The target is an SRPBCC domain-containing protein from Actinomycetes.

Target sequence: MVSTERGYSTSYVVHQSPEEVTAAVLDVRNWWTGQIDGPTDEVGAEFTYRHPPQHYSRQRVVELEPGHRVVWRVTDSRLAFVSEPAEWTGSTIMFEIAPVADGTELRFTHVGLVPDVECYDACSTAWLHYVNGSLHSLITTGTGLPDPW

Starting binder: GFEELFKYPDVHLEANFKFAIAMYKAFFKRLIKLLNDDDGGSDDTKKQIKEVIASLRFLAELIVFLEKLLKKKKKKKKKKKHHHKDKKKKKKR

Structure prediction before any mutation:
Amino acid sequence: MVSTERGYSTSYVVHQSPEEVTAAVLDVRNWWTGQIDGPTDEVGAEFTYRHPPQHYSRQRVVELEPGHRVVWRVTDSRLAFVSEPAEWTGSTIMFEIAPVADGTELRFTHVGLVPDVECYDACSTAWLHYVNGSLHSLITTGTGLPDPW
Amino acid sequence: GFEELFKYPDVHLEANFKFAIAMYKAFFKRLIKLLNDDDGGSDDTKKQIKEVIASLRFLAELIVFLEKLLKKKKKKKKKKKHHHKDKKKKKKR
């Protein structure tokens, strides 16, 4: 319902089912690299993501509709390469999943991550790296490509 | 060190090389902003500059390491391809 909100967005189609795509999204340790601490797979779960030297953040799962949607609220953040380290805090990250003619579409949106935001270039590059690279690999092959560093 | 972290697979190595470069560029941009800030003489700004330089140093070392690994693997792949084709030619003759 909020797919029209402005933010960084990327999407692709895979052959796996909406349920398989949802399961991969929830398996955060295996695609969104660095150290993930805390539960990731139920409403109310909070987990932290660390990728030194650049990134710390905490996400809360605020929506989970299997086969359809996973939504995170960023509750804390520190980005080391921007003037306001808490720039992500209060933002929303959405994974929208839907059947389409030739498979399952995953649409990723980081609401509020627009070109005017200081981290936009670096953060959009990072999301392309993780969502279109690592997560896509996890969905399609069973093996993600999280960074080892 | 880095060697333990980057054993496999090759696709992951290339992706990490590109990402490390992207993060280096982000920290470099941050450094330039800090150096051009009119408040550049403050203790807080000087502390931030030191932290950004440390981050750049870490990323530069990582990038150099990954570049060497990528070049080594490309040379190894090129040698195997050339050797395989030479074997095929000799068998046909």

All structures and effects on binding here were computed, not measured.

## Mutant 1

Ala15Leu/Arg30Trp/Ser55Tyr was predicted to bind far more weakly than the starting design, the first baseline. In that design, Arg30 on binder helix 2 lay against target Phe81, Val82 and Ser83 and hydrogen-bonded to Ser83, while Ala15 grazed target His129 and Ser55 met target Pro53. The bulkier replacements may have crowded the interface, but the mutant had no reliable pose to check.

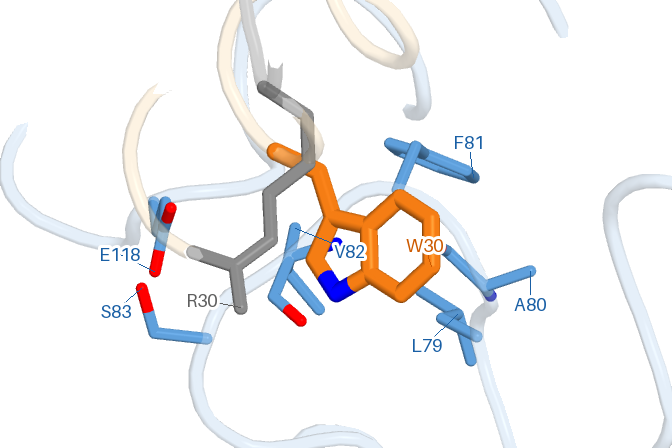
Arg30Trp overlaid on the baseline pose near target Phe81, Val82 and Ser83, with the old side chain gray, the new one orange and target residues blue. These views use one predicted model apiece and draw its polar contacts as dashes; some don't hold up in repeat predictions, and the text doesn't count them.

## Mutant 2

His12Thr/Phe19Arg/Leu62Ile left the modelled complex about as stable as before, so the baseline stayed. Thr12 lost histidine's hydrogen bonds to the backbone of target Leu145 and Pro146, and Ile62 lost leucine's contact with target Trp149. Phe19 had packed against target Ala126, His129, Tyr130 and Trp149. Arg19 instead hydrogen-bonded to His129 and Tyr130 and formed a salt bridge with target Asp147, perhaps offsetting the losses.

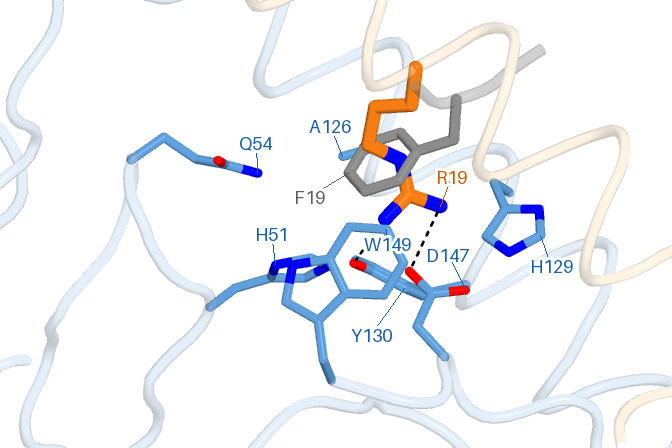
Phe19Arg with target His129, Tyr130, Asp147 and Trp149.

## Mutant 3

With His12Asp/Asn16Leu/Phe27Tyr, the predicted grip was much looser than the baseline's. The binder shifted, and Asp12 only brushed target Leu145, without the backbone hydrogen bonds. Leu16 traded a hydrogen bond to target Trp149 for packing on target His129 and Pro148. Tyr27 kept target Gln54 and Phe81 but lost Pro53 and Ala80, and binder Arg30 lost its hydrogen bond to target Ser83. The damage could not be pinned on one mutation.

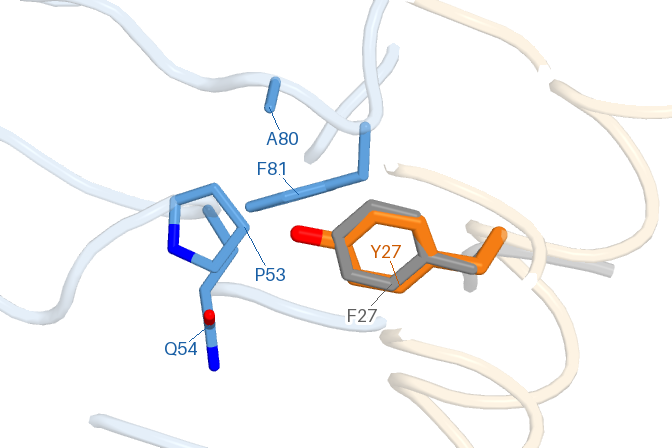
Phe27Tyr with target Pro53, Gln54, Ala80 and Phe81.

## Mutant 4

Carrying Ala15Arg/Arg30Ala/Phe58Leu, the binder was expected to bind far more loosely, and no dependable pose emerged. Ala30 presumably could not span target Phe81 to Ser83 as arginine had. On binder helix 3, Leu58 removed a ring that had rested on target Pro53 and Trp149, while Arg15 put a long, charged side chain where alanine had just reached target His129.

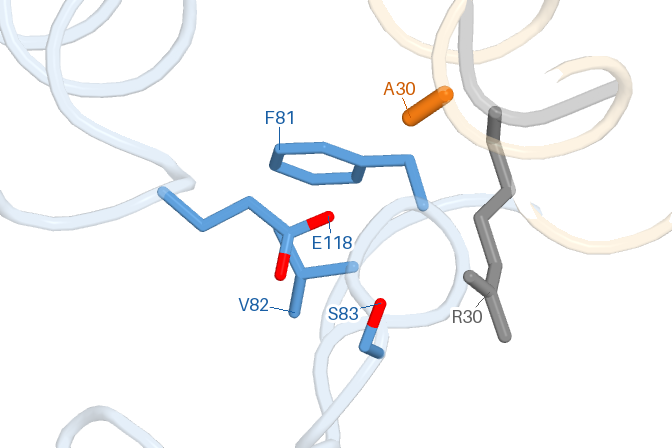
Arg30Ala overlaid on the baseline pose near target Phe81, Val82 and Ser83.

## Mutant 5

Tyr8Trp/Asn16Leu/Lys92Pro was predicted to strengthen binding and became the baseline. Tyr8, in a binder loop, had made no lasting contact, whereas Trp8 packed against target His129 and Leu145. Leu16 gave up the hydrogen bond to target Trp149 and packed on that residue and His129. Position 92 stayed clear of the target.

The binder also shifted, bringing its His12 onto target Gly133 and its Phe19 and Ala22 onto target Thr125, while its Phe6 left target Pro148 and Trp149. Better nonpolar coverage around His129 plausibly helped, but no mutation was isolated, and Asn16Leu had also been in mutant 3.

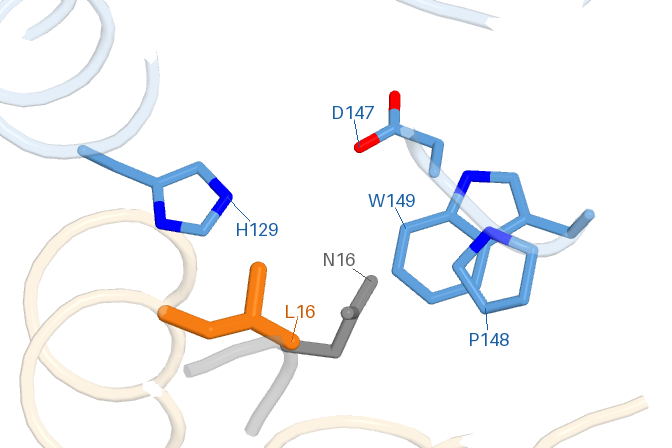
Asn16Leu with target His129, Pro148 and Trp149.

## Mutant 6

Ala22Met/Met23Val/Arg30Phe greatly destabilized the modelled complex, leaving no trustworthy pose. In the baseline, binder Ala22 sat against target Thr125, and Met23 reached target Gln54, Phe81 and Ala122. Methionine may have been too big for the first spot and valine too short for the second. Phe30 also could not reproduce arginine's hydrogen bond to target Ser83.

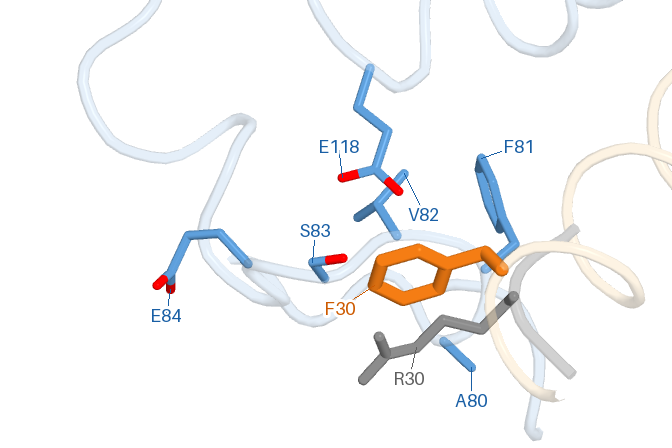
Arg30Phe overlaid on the baseline pose near target Phe81, Val82 and Ser83.

## Mutant 7

Once Leu5Ala/Phe27Ser/Arg30Lys was made, the expected hold on the target was far weaker than the baseline's. Binder Leu5 had covered target Pro148, and Phe27 had covered target Gln54, Ala80 and Phe81, so shrinking both probably removed useful packing. Lys30 preserved the charge but not arginine's broad hydrogen-bonding tip. With the pose uncertain, these explanations remained tentative.

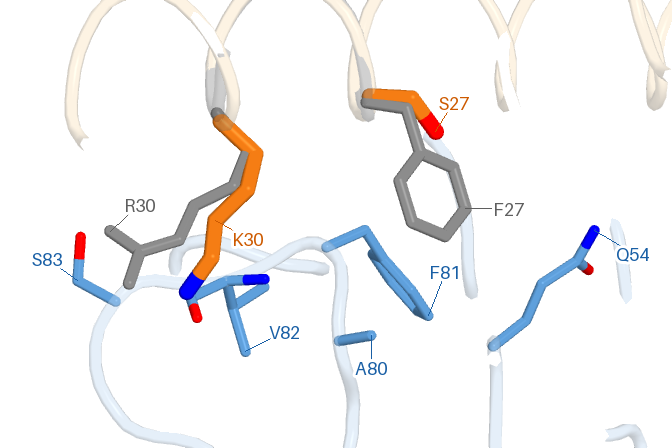
Arg30Lys and Phe27Ser overlaid on the baseline pose near target Gln54, Ala80, Phe81 and Ser83.

## Mutant 8

The Leu5Lys/Phe19His/Ala26Lys variant was predicted to bind much more loosely and could not be placed reliably. It put charges where binder Leu5 and Ala26 had met nonpolar target Pro148 and Phe81. His19 replaced the ring lying on target Thr125, Ala126, His129 and Tyr130. Since arginine had been tolerated at 19 in mutant 2, polarity there seemed an incomplete explanation.

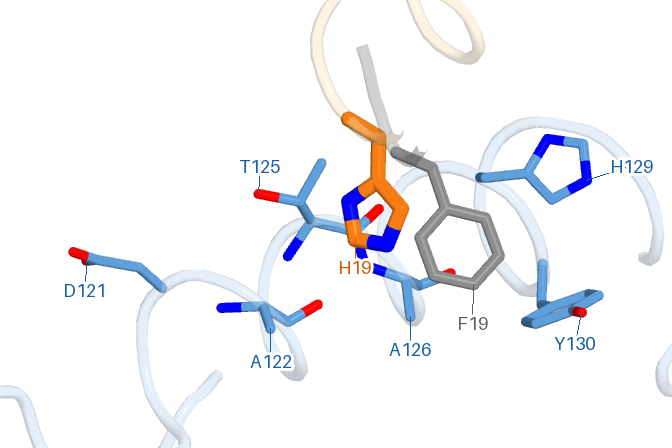
Phe19His overlaid on the baseline pose near target Thr125, Ala126, His129 and Tyr130.

## Mutant 9

Arg93Gln left predicted binding essentially unchanged and was not kept. Neither side chain at the binder's C-terminus made lasting contact with the target, which probably explained why the charge mattered so little.

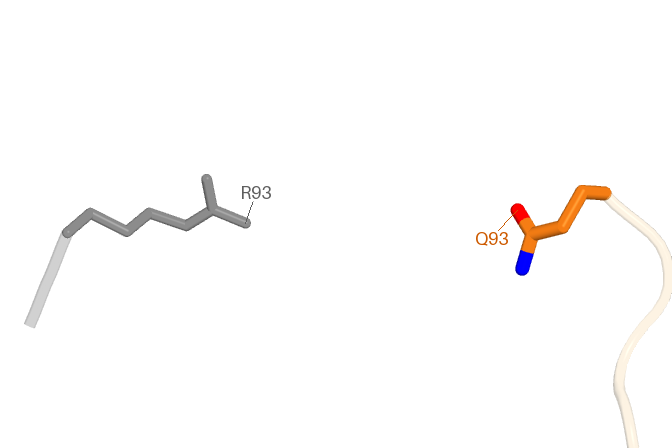
Arg93Gln with the old binder overlaid on the new pose and no target residue close enough to draw.

## Mutant 10

Leu16Tyr/Met23Trp/Phe58Ile made the computed complex far less stable. Tyr16 kept target His129 and gained a hydrogen bond to target Asp147. Trp23 reached target His55 and hydrogen-bonded to the backbone of target Ala122, but left target Phe81. Meanwhile, binder positions 16, 58 and 62 all lost target Trp149. The new hydrogen bonds apparently did not repay the lost aromatic packing.

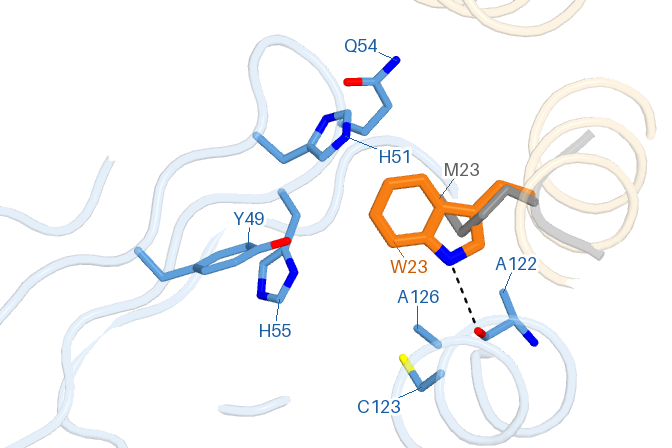
Met23Trp with target Gln54, His55 and Ala122.

## Mutant 11

With Trp8Asp/Phe19Trp/Arg30Thr, the modelled grip was about as tight as that of the baseline, which was retained. Asp8 lost target His129 and Leu145, but in a shifted pose Trp19 extended to target Pro148 and Trp149 and hydrogen-bonded to target Tyr130. Thr30 left the target's Phe81 to Ser83 stretch, instead packing on Ala80 and hydrogen-bonding to Gln54. Binder Trp8 and Arg30 thus appeared replaceable when other contacts compensated.

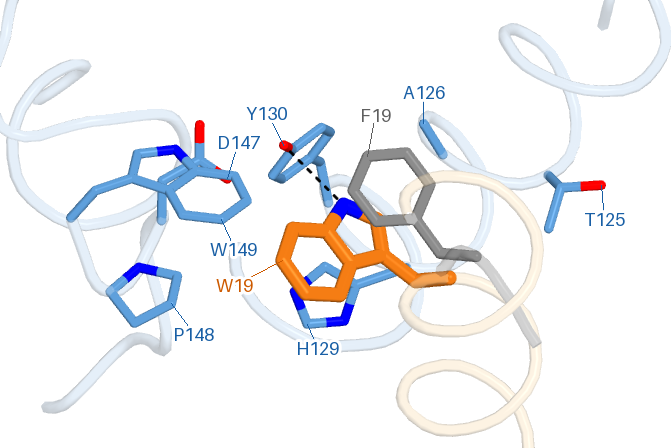
Phe19Trp with target Ala126, His129, Tyr130, Pro148 and Trp149.

## Mutant 12

After Phe2Trp/Met23Ala/Glu51Thr, the binder was expected to bind more loosely. Trp2 packed on target Trp149 as phenylalanine had. Ala23 lost methionine's contacts with target Gln54 and Phe81 and hardly reached target Ala122, likely leaving a gap. Thr51 exchanged a salt bridge with target Arg78 for packing on target Pro53, which may also have contributed.

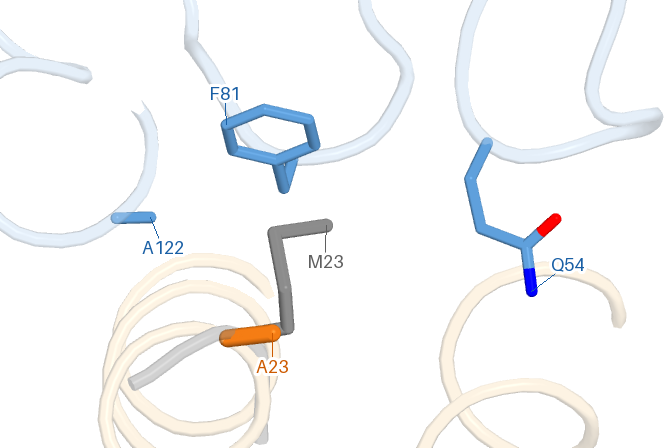
Met23Ala with target Gln54, Phe81 and Ala122.

## Mutant 13

Ala26Ile/Arg30Lys/Val52Gln was predicted to weaken binding sharply. Ile26 added target Ala122 to its Phe81 contact, and Gln52 gained a hydrogen bond to target Gln54. However, Lys30 kept only target Phe81, losing Val82 and Ser83. Binder Ala22 left target Thr125, binder Phe27 left target Ala80, and binder Lys33 lost its salt bridge to target Glu118. The larger residue at 26 may have pried helix 2 away.

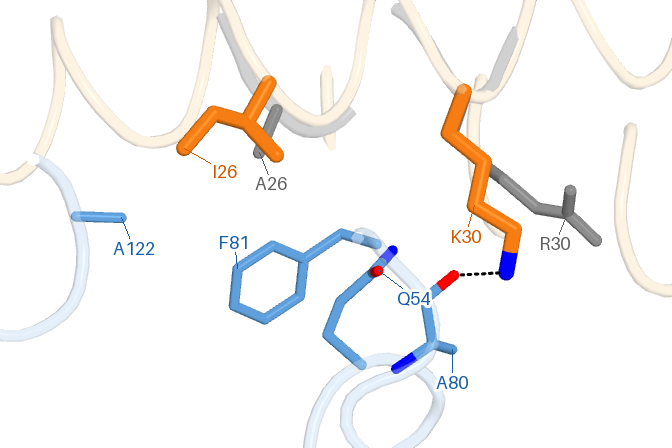
Arg30Lys and Ala26Ile, with the old binder overlaid on the new pose, near target Gln54, Ala80, Phe81 and Ala122.

## Mutant 14

Ala15Asn stabilized the modelled complex and became the baseline. Where alanine had only skimmed target His129, asparagine packed against Leu128 on the same target helix. As a lone mutation it earned the credit, probably through modest extra reach, since it showed no hydrogen bond to the target. Leucine and arginine here had been tried only alongside Arg30 replacements, so their own effects remained unknown.

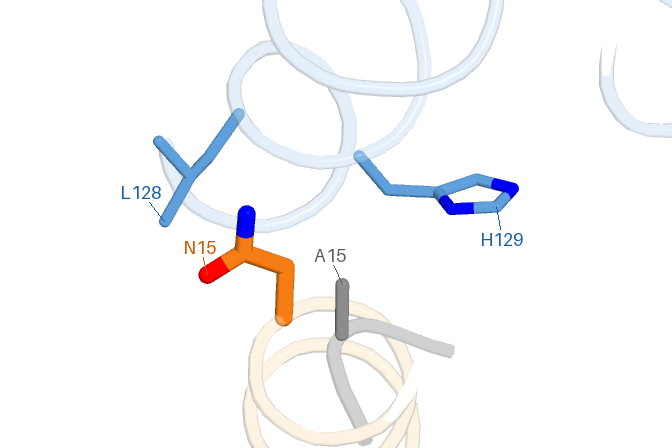
Ala15Asn with target Leu128 and His129.

## Mutant 15

Once Arg93Gln was made on this baseline, the predicted grip stayed about the same, and the mutation was dropped. Binder position 93 again had no persistent contact with the target.

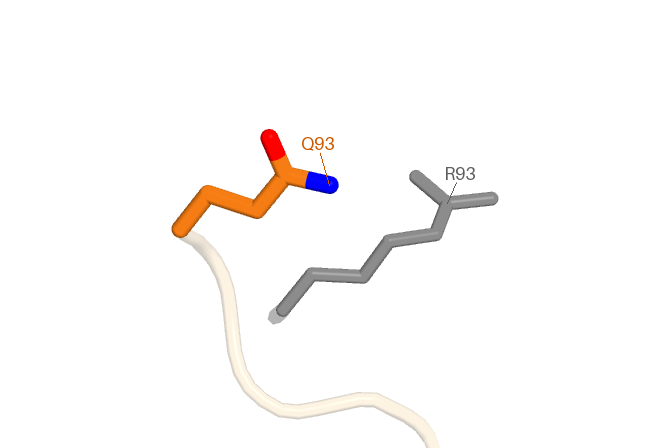
Arg93Gln with the old binder overlaid on the new pose, without any target residue in drawing range.

## Mutant 16

The Asp86Ser variant was expected to bind much as before and was not adopted. Neither residue, far along binder helix 3, engaged the target, so there was apparently little to gain or lose.

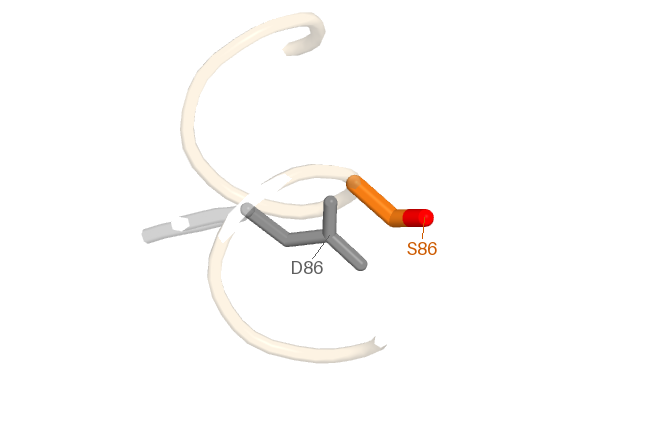
Asp86Ser, with no target residue near enough to show.

## What the predictions favored

The best design was mutant 14, carrying Tyr8Trp/Ala15Asn/Asn16Leu/Lys92Pro. It had a confidently modelled interface and was predicted to bind far better than the start.

Final binder: GFEELFKWPDVHLENLFKFAIAMYKAFFKRLIKLLNDDDGGSDDTKKQIKEVIASLRFLAELIVFLEKLLKKKKKKKKKKKHHHKDKKKKKPR

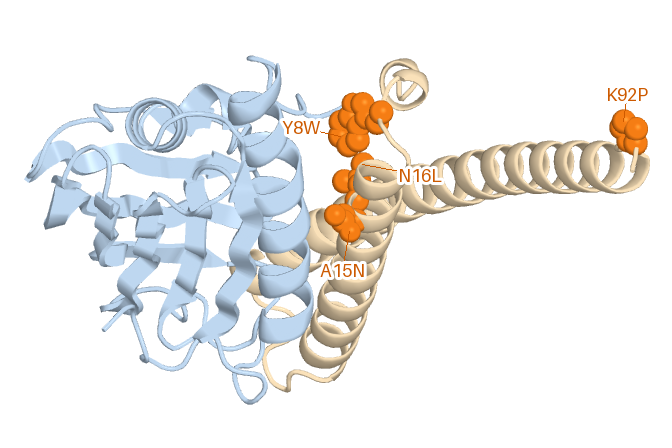
The whole final complex, with the target pale blue, the binder pale orange and side chains that differ from the start as orange spheres.

The predictions favored broad packing along the target helix from Asp121 to Gly133, supplied by binder Trp8, His12, Asn15, Leu16, Phe19 and Ala22. Only Asn15 was shown to help on its own. Position 19 seemed to suit a large side chain, with arginine and tryptophan both tolerated in combinations.

Around target Phe81, the favored set was a long, flexible Met23, a small Ala26, an aromatic Phe27 and Arg30, with binder Lys33 beside them bonding to target Ser83 and Glu118. Binder Leu5 gave nonpolar cover to target Pro148, as Phe58 and Leu62 did to target Trp149.

The changes to avoid, all inferred from combined mutations, were enlarging binder positions 22 or 26, replacing Met23, Phe27 or Phe58, and shrinking or charging Leu5. Every mutant lacking Arg30 fared far worse in the predictions except the repositioned one with threonine. New hydrogen bonds did not reliably make up for lost packing, and single changes in the binder's tail made no appreciable difference.